The target is a bacterial peptidase S24/S26A/S26B/S26C domain-containing protein, possibly a single domain of it: MSKKVEISYFTGQVSCGFPSPADDYLEKKLSLDEHLVRRPTSTFFVKAEGESMMPVIRSGDLLVIDRAQTVKNGDIILAIIDGEFTVKRFLRSGGAIHLLPENHVYPPIEIKEEDRFELWGVVMHIIHSPHL

The starting binder is a 94-residue minibinder: DSPIEKIRQALREFKKNPTNINLFELMIAMLEALSEKPDDEEVYEAIIDTLGEAAEELGVDFDLEEVRKEAGGDAERVFRELIEFQMKNLRVKV

Structure prediction before any mutation:
């Protein structure tokens, strides 16, 4: 069953329940899932846990990530570092890659060459639910 | 390998080593199969069964009979079940 909270976000109204004939309006709002999901085979929905991206990403936020998007400086990315996923702001500068937290109490991560870093995807949307 | 065999391979790897990365790779295999064969009921069943097996490995609730009823015979509904599974079960540390 589709997540009813996501569908309600699109309508700007709270909706609860599975679509019915009287809910044809909600089926048209599922076409806005196509707006959020430009490339279904490369798009992932993932919940963030932690504080390093505060206040831009709050713990419990839903991230919409596109694996096919070309990264640009200033993008927020999902990366694999030493076999673990992390989310940070991406900056390539001076021939080095820097992964920057939004929360300044956390240190930046500098990527030494090669081996420790794999770009997995770009965070396209951050969805904050008031019902954390 | 066929789309279903790719799903089965990714599922075996996830069961062998149930890391977050392998769970994401399993999701990729299912999404690619659905995109490649959007009208193939065997692909739909493989995805639904695979979600049930992944849920069992994660120790999370998954009502296989309800999902099969909701998703049967329709690629869009199967895709919605994939999205719902992701929202419930995929986490990353920030």

The site combines an exposed strand, target residues F44 to E49, with a hydrophobic surface that includes L78, I80, F85 and W120. The binder lays its C-terminal strand alongside the target's, pairing backbones with K47 and E49. Its helix 2 covers the hydrophobic surface, while helix 5 rests against target P40, F44, F45 and L62.

All structures and binding changes here are computed predictions, not measurements. Substitutions are always in the binder, and each variant is compared with the parent, the best design up to that point.

## Variant 1

Against the parent, I28R+L90F+K93N sharply lowers predicted affinity. The model cannot place this binder reliably, so there are no new contacts to read. In the parent, binder I28 touches target F44 and R67, and L90 lies against target F44 and V46. Arginine at 28 may be repelled by R67, though the three substitutions cannot be separated.

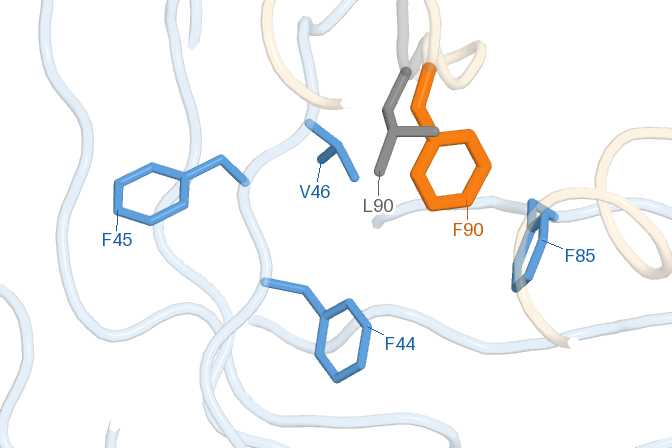
L90F near target F44, F45, V46 and F85, with the old side chain in gray, the new one in orange and target residues in blue. The close-ups each come from a single predicted structure, whose polar contacts are dashed; the text counts only contacts that most of the models share.

## Variant 2

Should the binder carry E81R+E84A+Q86H, its affinity is expected to fall steeply. No dependable complex emerges. Neither binder glutamate has a lasting target contact, whereas Q86 rests on target F44 and F45 and hydrogen-bonds to the F45 backbone. That makes Q86H the natural suspect, since a rigid imidazole may not reproduce the amide's geometry.

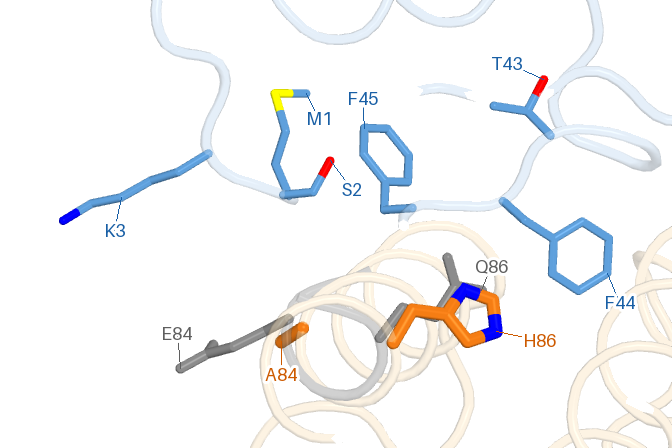
Q86H and E84A with target K3, T43, F44 and F45.

## Variant 3

The predicted binding verdict on F24I+Q86H+V92E is much worse. Docking is again uncertain. Besides Q86, this changes binder F24, which spans target F44, V46, F85 and W120, and binder V92, which nestles against target V46, L78 and F85. A carboxylate in that greasy pocket would probably be costly to desolvate.

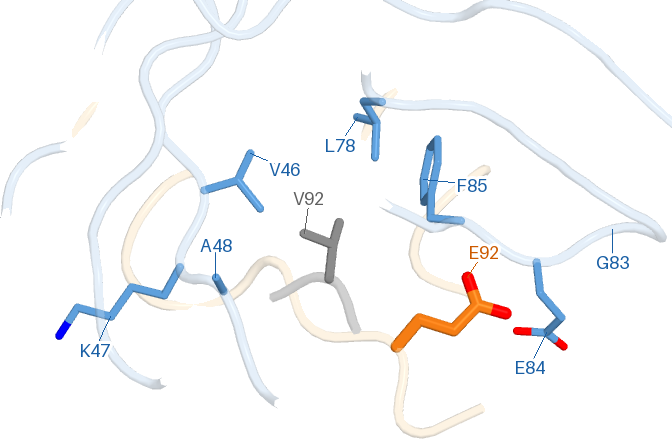
V92E, laid onto the parent's pose, with target V46, A48, L78 and F85.

## Variant 4

Relative to the parent, L31I+E84R+L90R greatly reduces computed affinity. The binder finds no settled position. Both of its leucines originally touch target F44. Isoleucine adds β-branching to helix 2, and arginine brings charge to a nonpolar contact on the paired strand, so either could contribute.

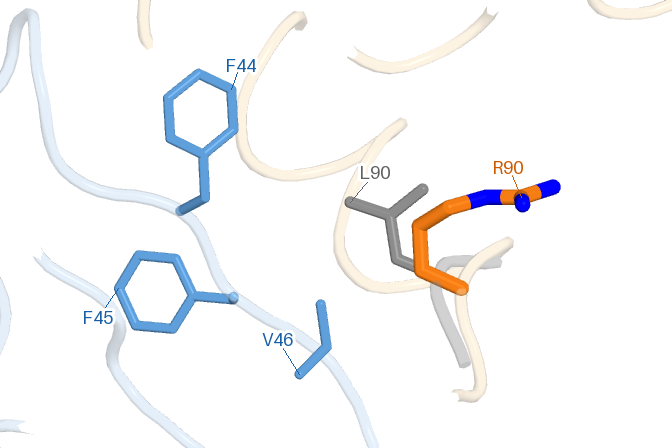
L90R beside target F44, F45 and V46.

## Variant 5

With I28Y+R91T+V92M, affinity is predicted to drop a long way. The arrangement is too uncertain to interpret. Threonine cannot keep binder R91's salt bridge to target E49, although it does remove a positive charge near target K47. Tyrosine and methionine may also overfill the spaces that binder I28 and V92 occupy.

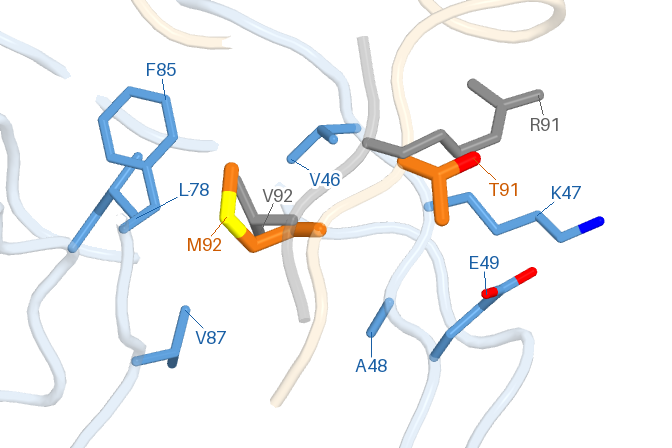
V92M and R91T with target V46, K47, E49, L78 and F85.

## Variant 6

For I28M+I83V+V92A, modelled binding is far weaker. This time we have a complex to inspect. Binder M28 and V83 keep their predecessors' partners, but A92 reaches only target F85, giving up V46 and L78. Binder N20 also leaves F85.

The strand pairing survives, and new backbone hydrogen bonds join binder K93 to target F85 and V87, and binder V94 to target E51. My inference is that these cannot make up for an underfilled pocket.

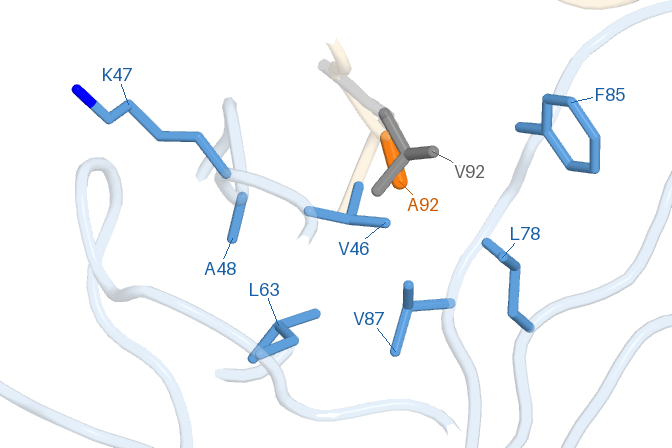
V92A facing target V46, L78, F85 and V87.

## Variant 7

Taking the parent as baseline, R80K+Q86L+R91K markedly lowers predicted affinity. The model offers no trustworthy placement. The lysines preserve charge, and binder R80 has no regular partner on the target anyway. Leucine at 86 is the larger chemical change, as it has no polar group to offer the backbone of target F45.

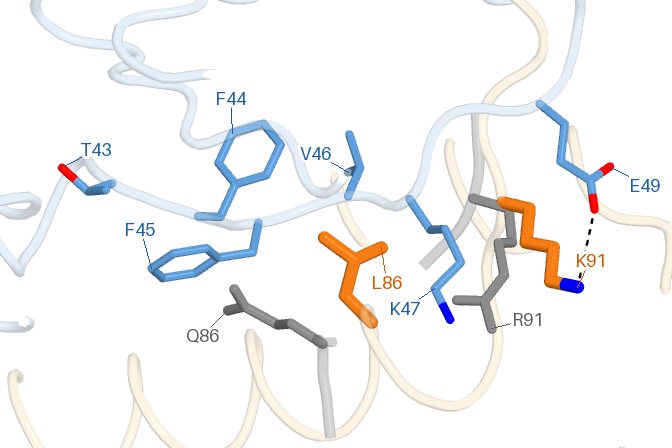
R91K and Q86L along target F44, F45, K47 and E49.

## Variant 8

If the binder takes Q86W+L90M+V92W, its affinity should fall heavily, according to the model. No clear binding mode remains. All three positions originally sit against the target's exposed strand, and two tryptophans may simply hold the backbones too far apart to pair.

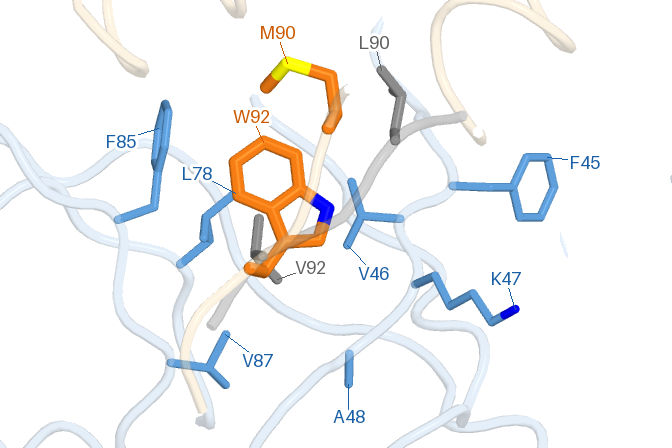
V92W and L90M with target F45, V46, L78 and F85.

## Variant 9

The computed verdict for I28R+E81N+V92F is much poorer binding. The complex is poorly defined. Arginine again replaces binder I28 next to target R67, and phenylalanine goes into valine's pocket. Smaller, larger and charged residues at binder position 92 have now all accompanied large losses, suggesting a close fit for valine.

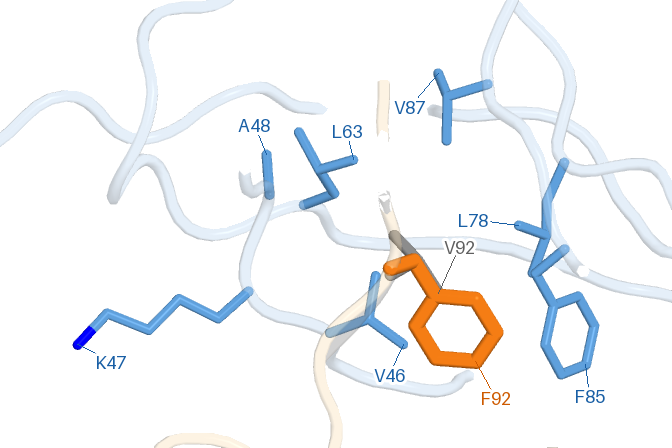
V92F among target V46, L78, F85 and V87.

## Variant 10

Compared with the parent, I21F+L31N+L90F cuts predicted affinity substantially. Binder F21 keeps target I80 but loses G83 and F85. Binder F90 retains target V46 and the backbone bond to K47 but leaves F44, and binder F24 trades target F44 for L78.

Binder N31 stays on target F44 and gains a hydrogen bond to the T41 backbone. That gain is apparently too small to offset the disturbed packing.

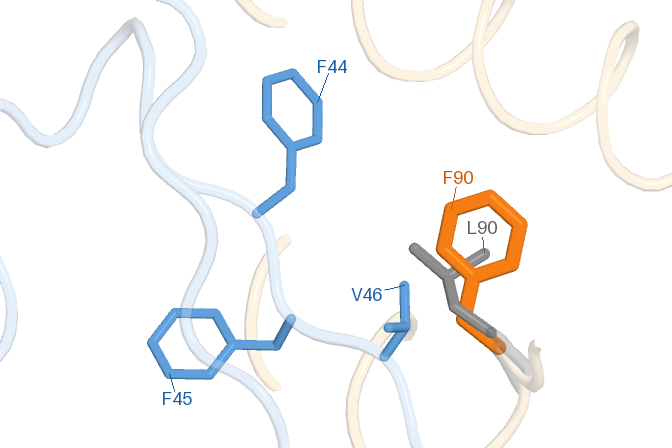
L90F next to target F44, F45 and V46.

## Variant 11

Give the binder E84L+Q86H+K93M, and its affinity is expected to decline sharply. Its position on the target is unresolved. Binder E84 makes no persistent contact and K93 only grazes the target. Histidine at 86 has now failed with different companions each time, which strengthens the case against it.

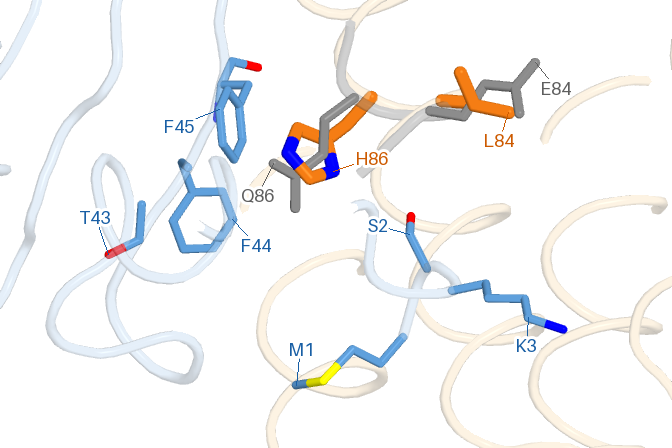
Q86H and E84L with target K3, T43, F44 and F45.

## Variant 12

On E81Y+M87W+L90F, the prediction is much worse binding. Binder Y81 stays clear of the interface. Binder M87 lies between target F45 and L62, but tryptophan keeps only L62. Binder F90 and M27 both lose target F44. The larger rings seem to fit this surface less well than the aliphatic chains they replace.

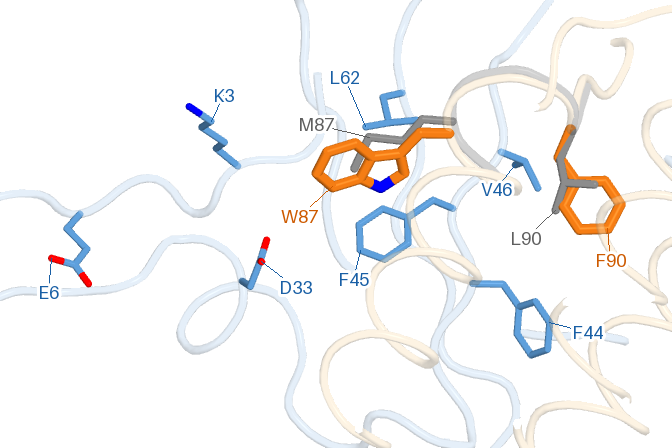
M87W and L90F with target F44, F45, V46 and L62.

## Variant 13

From the parent's level, F24L+L90F+R91Q brings predicted affinity far down. The model reaches no firm docking solution. Leucine at binder position 24 is still hydrophobic, but probably covers less of the hollow formed by target F44, V46, F85 and W120. Glutamine at 91 also forfeits the salt bridge to target E49.

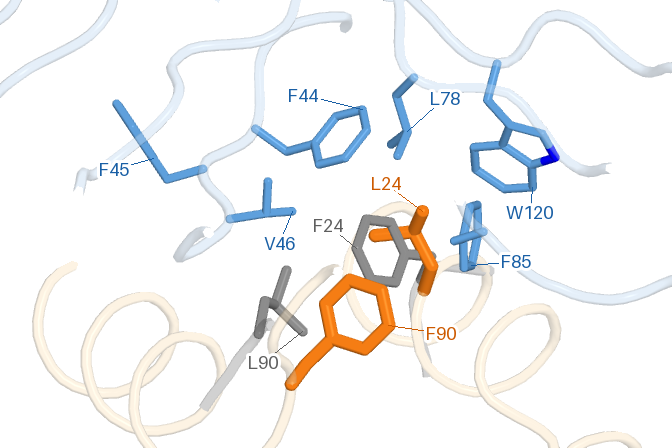
F24L and L90F with target F44, V46, F85 and W120.

## Variant 14

Should the binder carry F24Q+L31F+F79N, a large fall in affinity is predicted. No credible interface forms. Glutamine puts a polar amide into the same aromatic hollow, which I suspect is the main cost. However, the binder's contacts from L31 to target F44 and from F79 to target P40 are altered too.

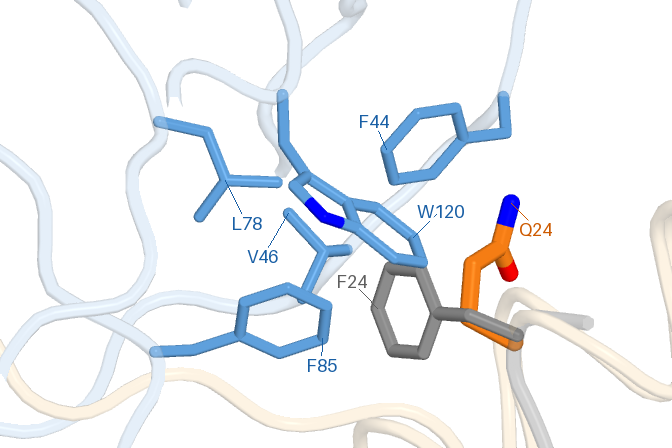
F24Q facing target F44, V46, F85 and W120.

## Variant 15

The modelled verdict on M27W+L31E+R91M is far weaker binding. The placement is unreliable. Binder M27 and L31 both lean on target F44, which would now face added bulk and a negative charge. Methionine at 91 cannot form an ion pair with target E49.

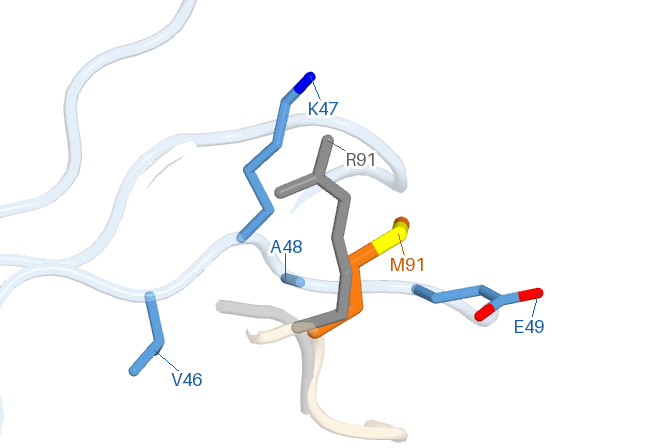
R91M beside target K47 and E49.

## Variant 16

Set against the parent, M87R+L90I+K93R strongly lowers computed affinity. The binder does dock. Its R87 keeps target L62 but loses F45, its I90 keeps target V46 and the K47 backbone bond but loses F44, and its R93 skims the surface as lysine did. Like tryptophan, arginine at 87 misses F45, hinting that methionine's slim, nonpolar chain suits that spot.

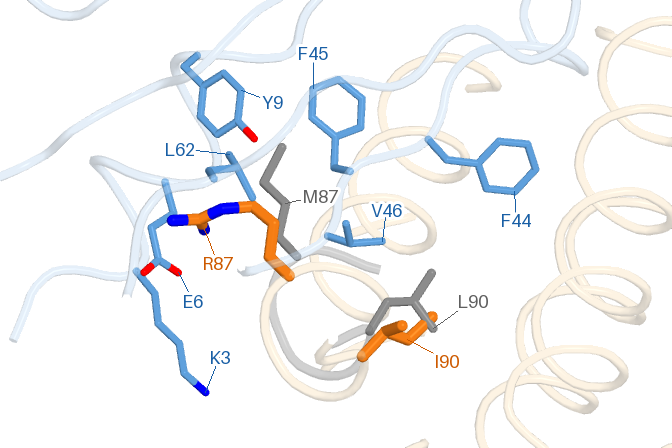
M87R and L90I with target F44, F45, V46 and L62.

## Variant 17

With M27L+R77K+Q86K, the binder's affinity is expected to drop severely. No convincing complex is found. Binder R77 lies off the interface, and M27L is a mild change against target F44. Lysine can donate a hydrogen bond but is longer than glutamine and charged, so it may fit poorly at target F45. The starting design is still the parent.

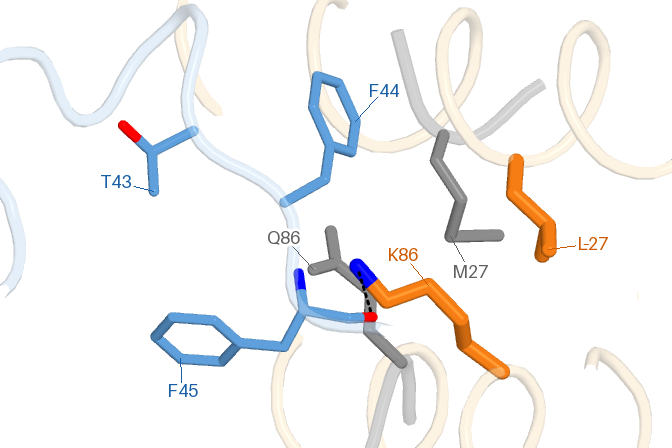
Q86K and M27L near target T43, F44 and F45.

## Variant 18

For E25K+G73N+K93P, the predicted verdict is improved binding. The binder shifts on the target. Its K25 lies against target W120, where glutamate had no stable contact, and its P93 settles onto target F85, which lysine only brushed. Binder N73 remains away from the interface.

Binder I21 also gains target W120, F24 gains L78 and L31 gains T41, while binder V94 loses target M53. Lysine's aliphatic stem suits an indole face, and proline may stiffen the strand's end, but neither effect is isolated. All three substitutions pass into the new parent.

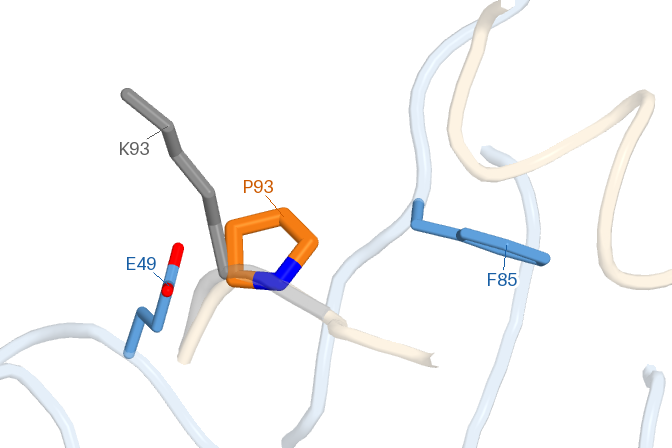
K93P with target E49 and F85.

## Variant 19

With the new parent as baseline, L31Q+S35G+F79R raises predicted affinity. Binder L31 made only packing contacts with target T41 and F44. Glutamine keeps F44 and hydrogen-bonds to the backbone of target P40, T41 and T43. Meanwhile binder G35 and R79 largely withdraw from target T41 and P40, respectively.

The amide is the likeliest source of the gain, though it is not tested alone. It appears to reach further into this loop than the shorter asparagine did, and unlike glutamate it can donate hydrogen bonds. All three substitutions are kept.

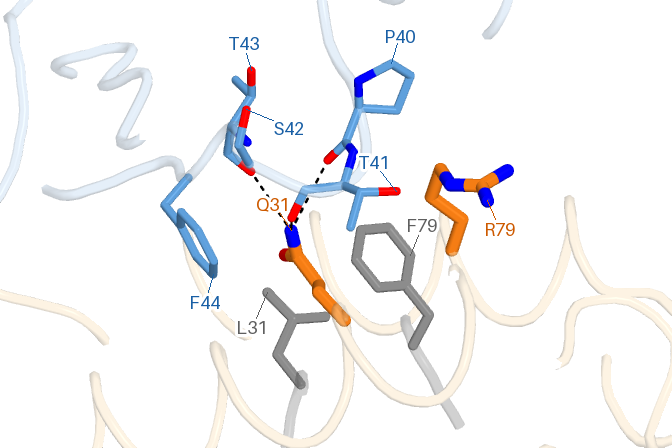
L31Q and F79R with target P40, T41, T43 and F44.

## The resulting binder

The best design carries E25K+L31Q+S35G+G73N+F79R+K93P. It has a confidently modelled interface and is predicted to bind far better than the start.

Its sequence is: DSPIEKIRQALREFKKNPTNINLFKLMIAMQEALGEKPDDEEVYEAIIDTLGEAAEELGVDFDLEEVRKEAGNDAERVRRELIEFQMKNLRVPV

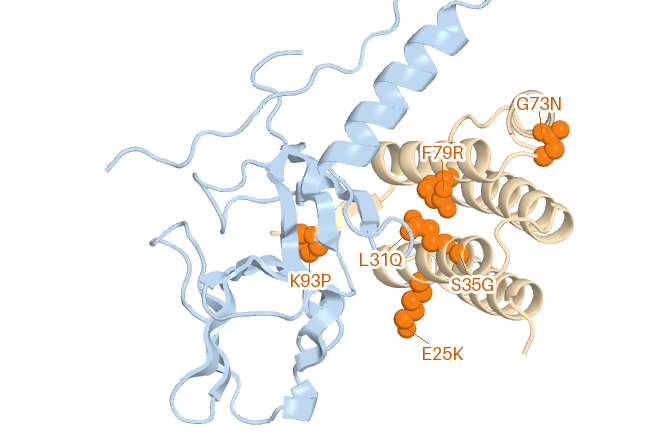
The final complex, with the target in pale blue, the binder in pale orange and side chains that differ from the start as orange spheres.

## What the target wants

Because substitutions always come in groups, these preferences are inferences. The predictions favor a binder strand paired with target K47 and E49, with leucine at 90 against target V46, arginine at 91 for E49, and valine at 92 in the V46, L78 and F85 pocket. Proline at 93 adds contact with F85.

On helix 2, they favor phenylalanine at 24, surrounded by aliphatic residues at 21, 27 and 28, with lysine at 25 over target W120. On helix 5, isoleucine at 83 and methionine at 87 cover target F45. Glutamines at binder positions 31 and 86 combine packing against target F44 with hydrogen bonds to exposed backbone.

The predictions disfavor replacing binder F24 or Q86, resizing V92, and putting bulky rings or charges at 87, 90 or 92. Contacts from binder positions 35 and 79 appear more expendable.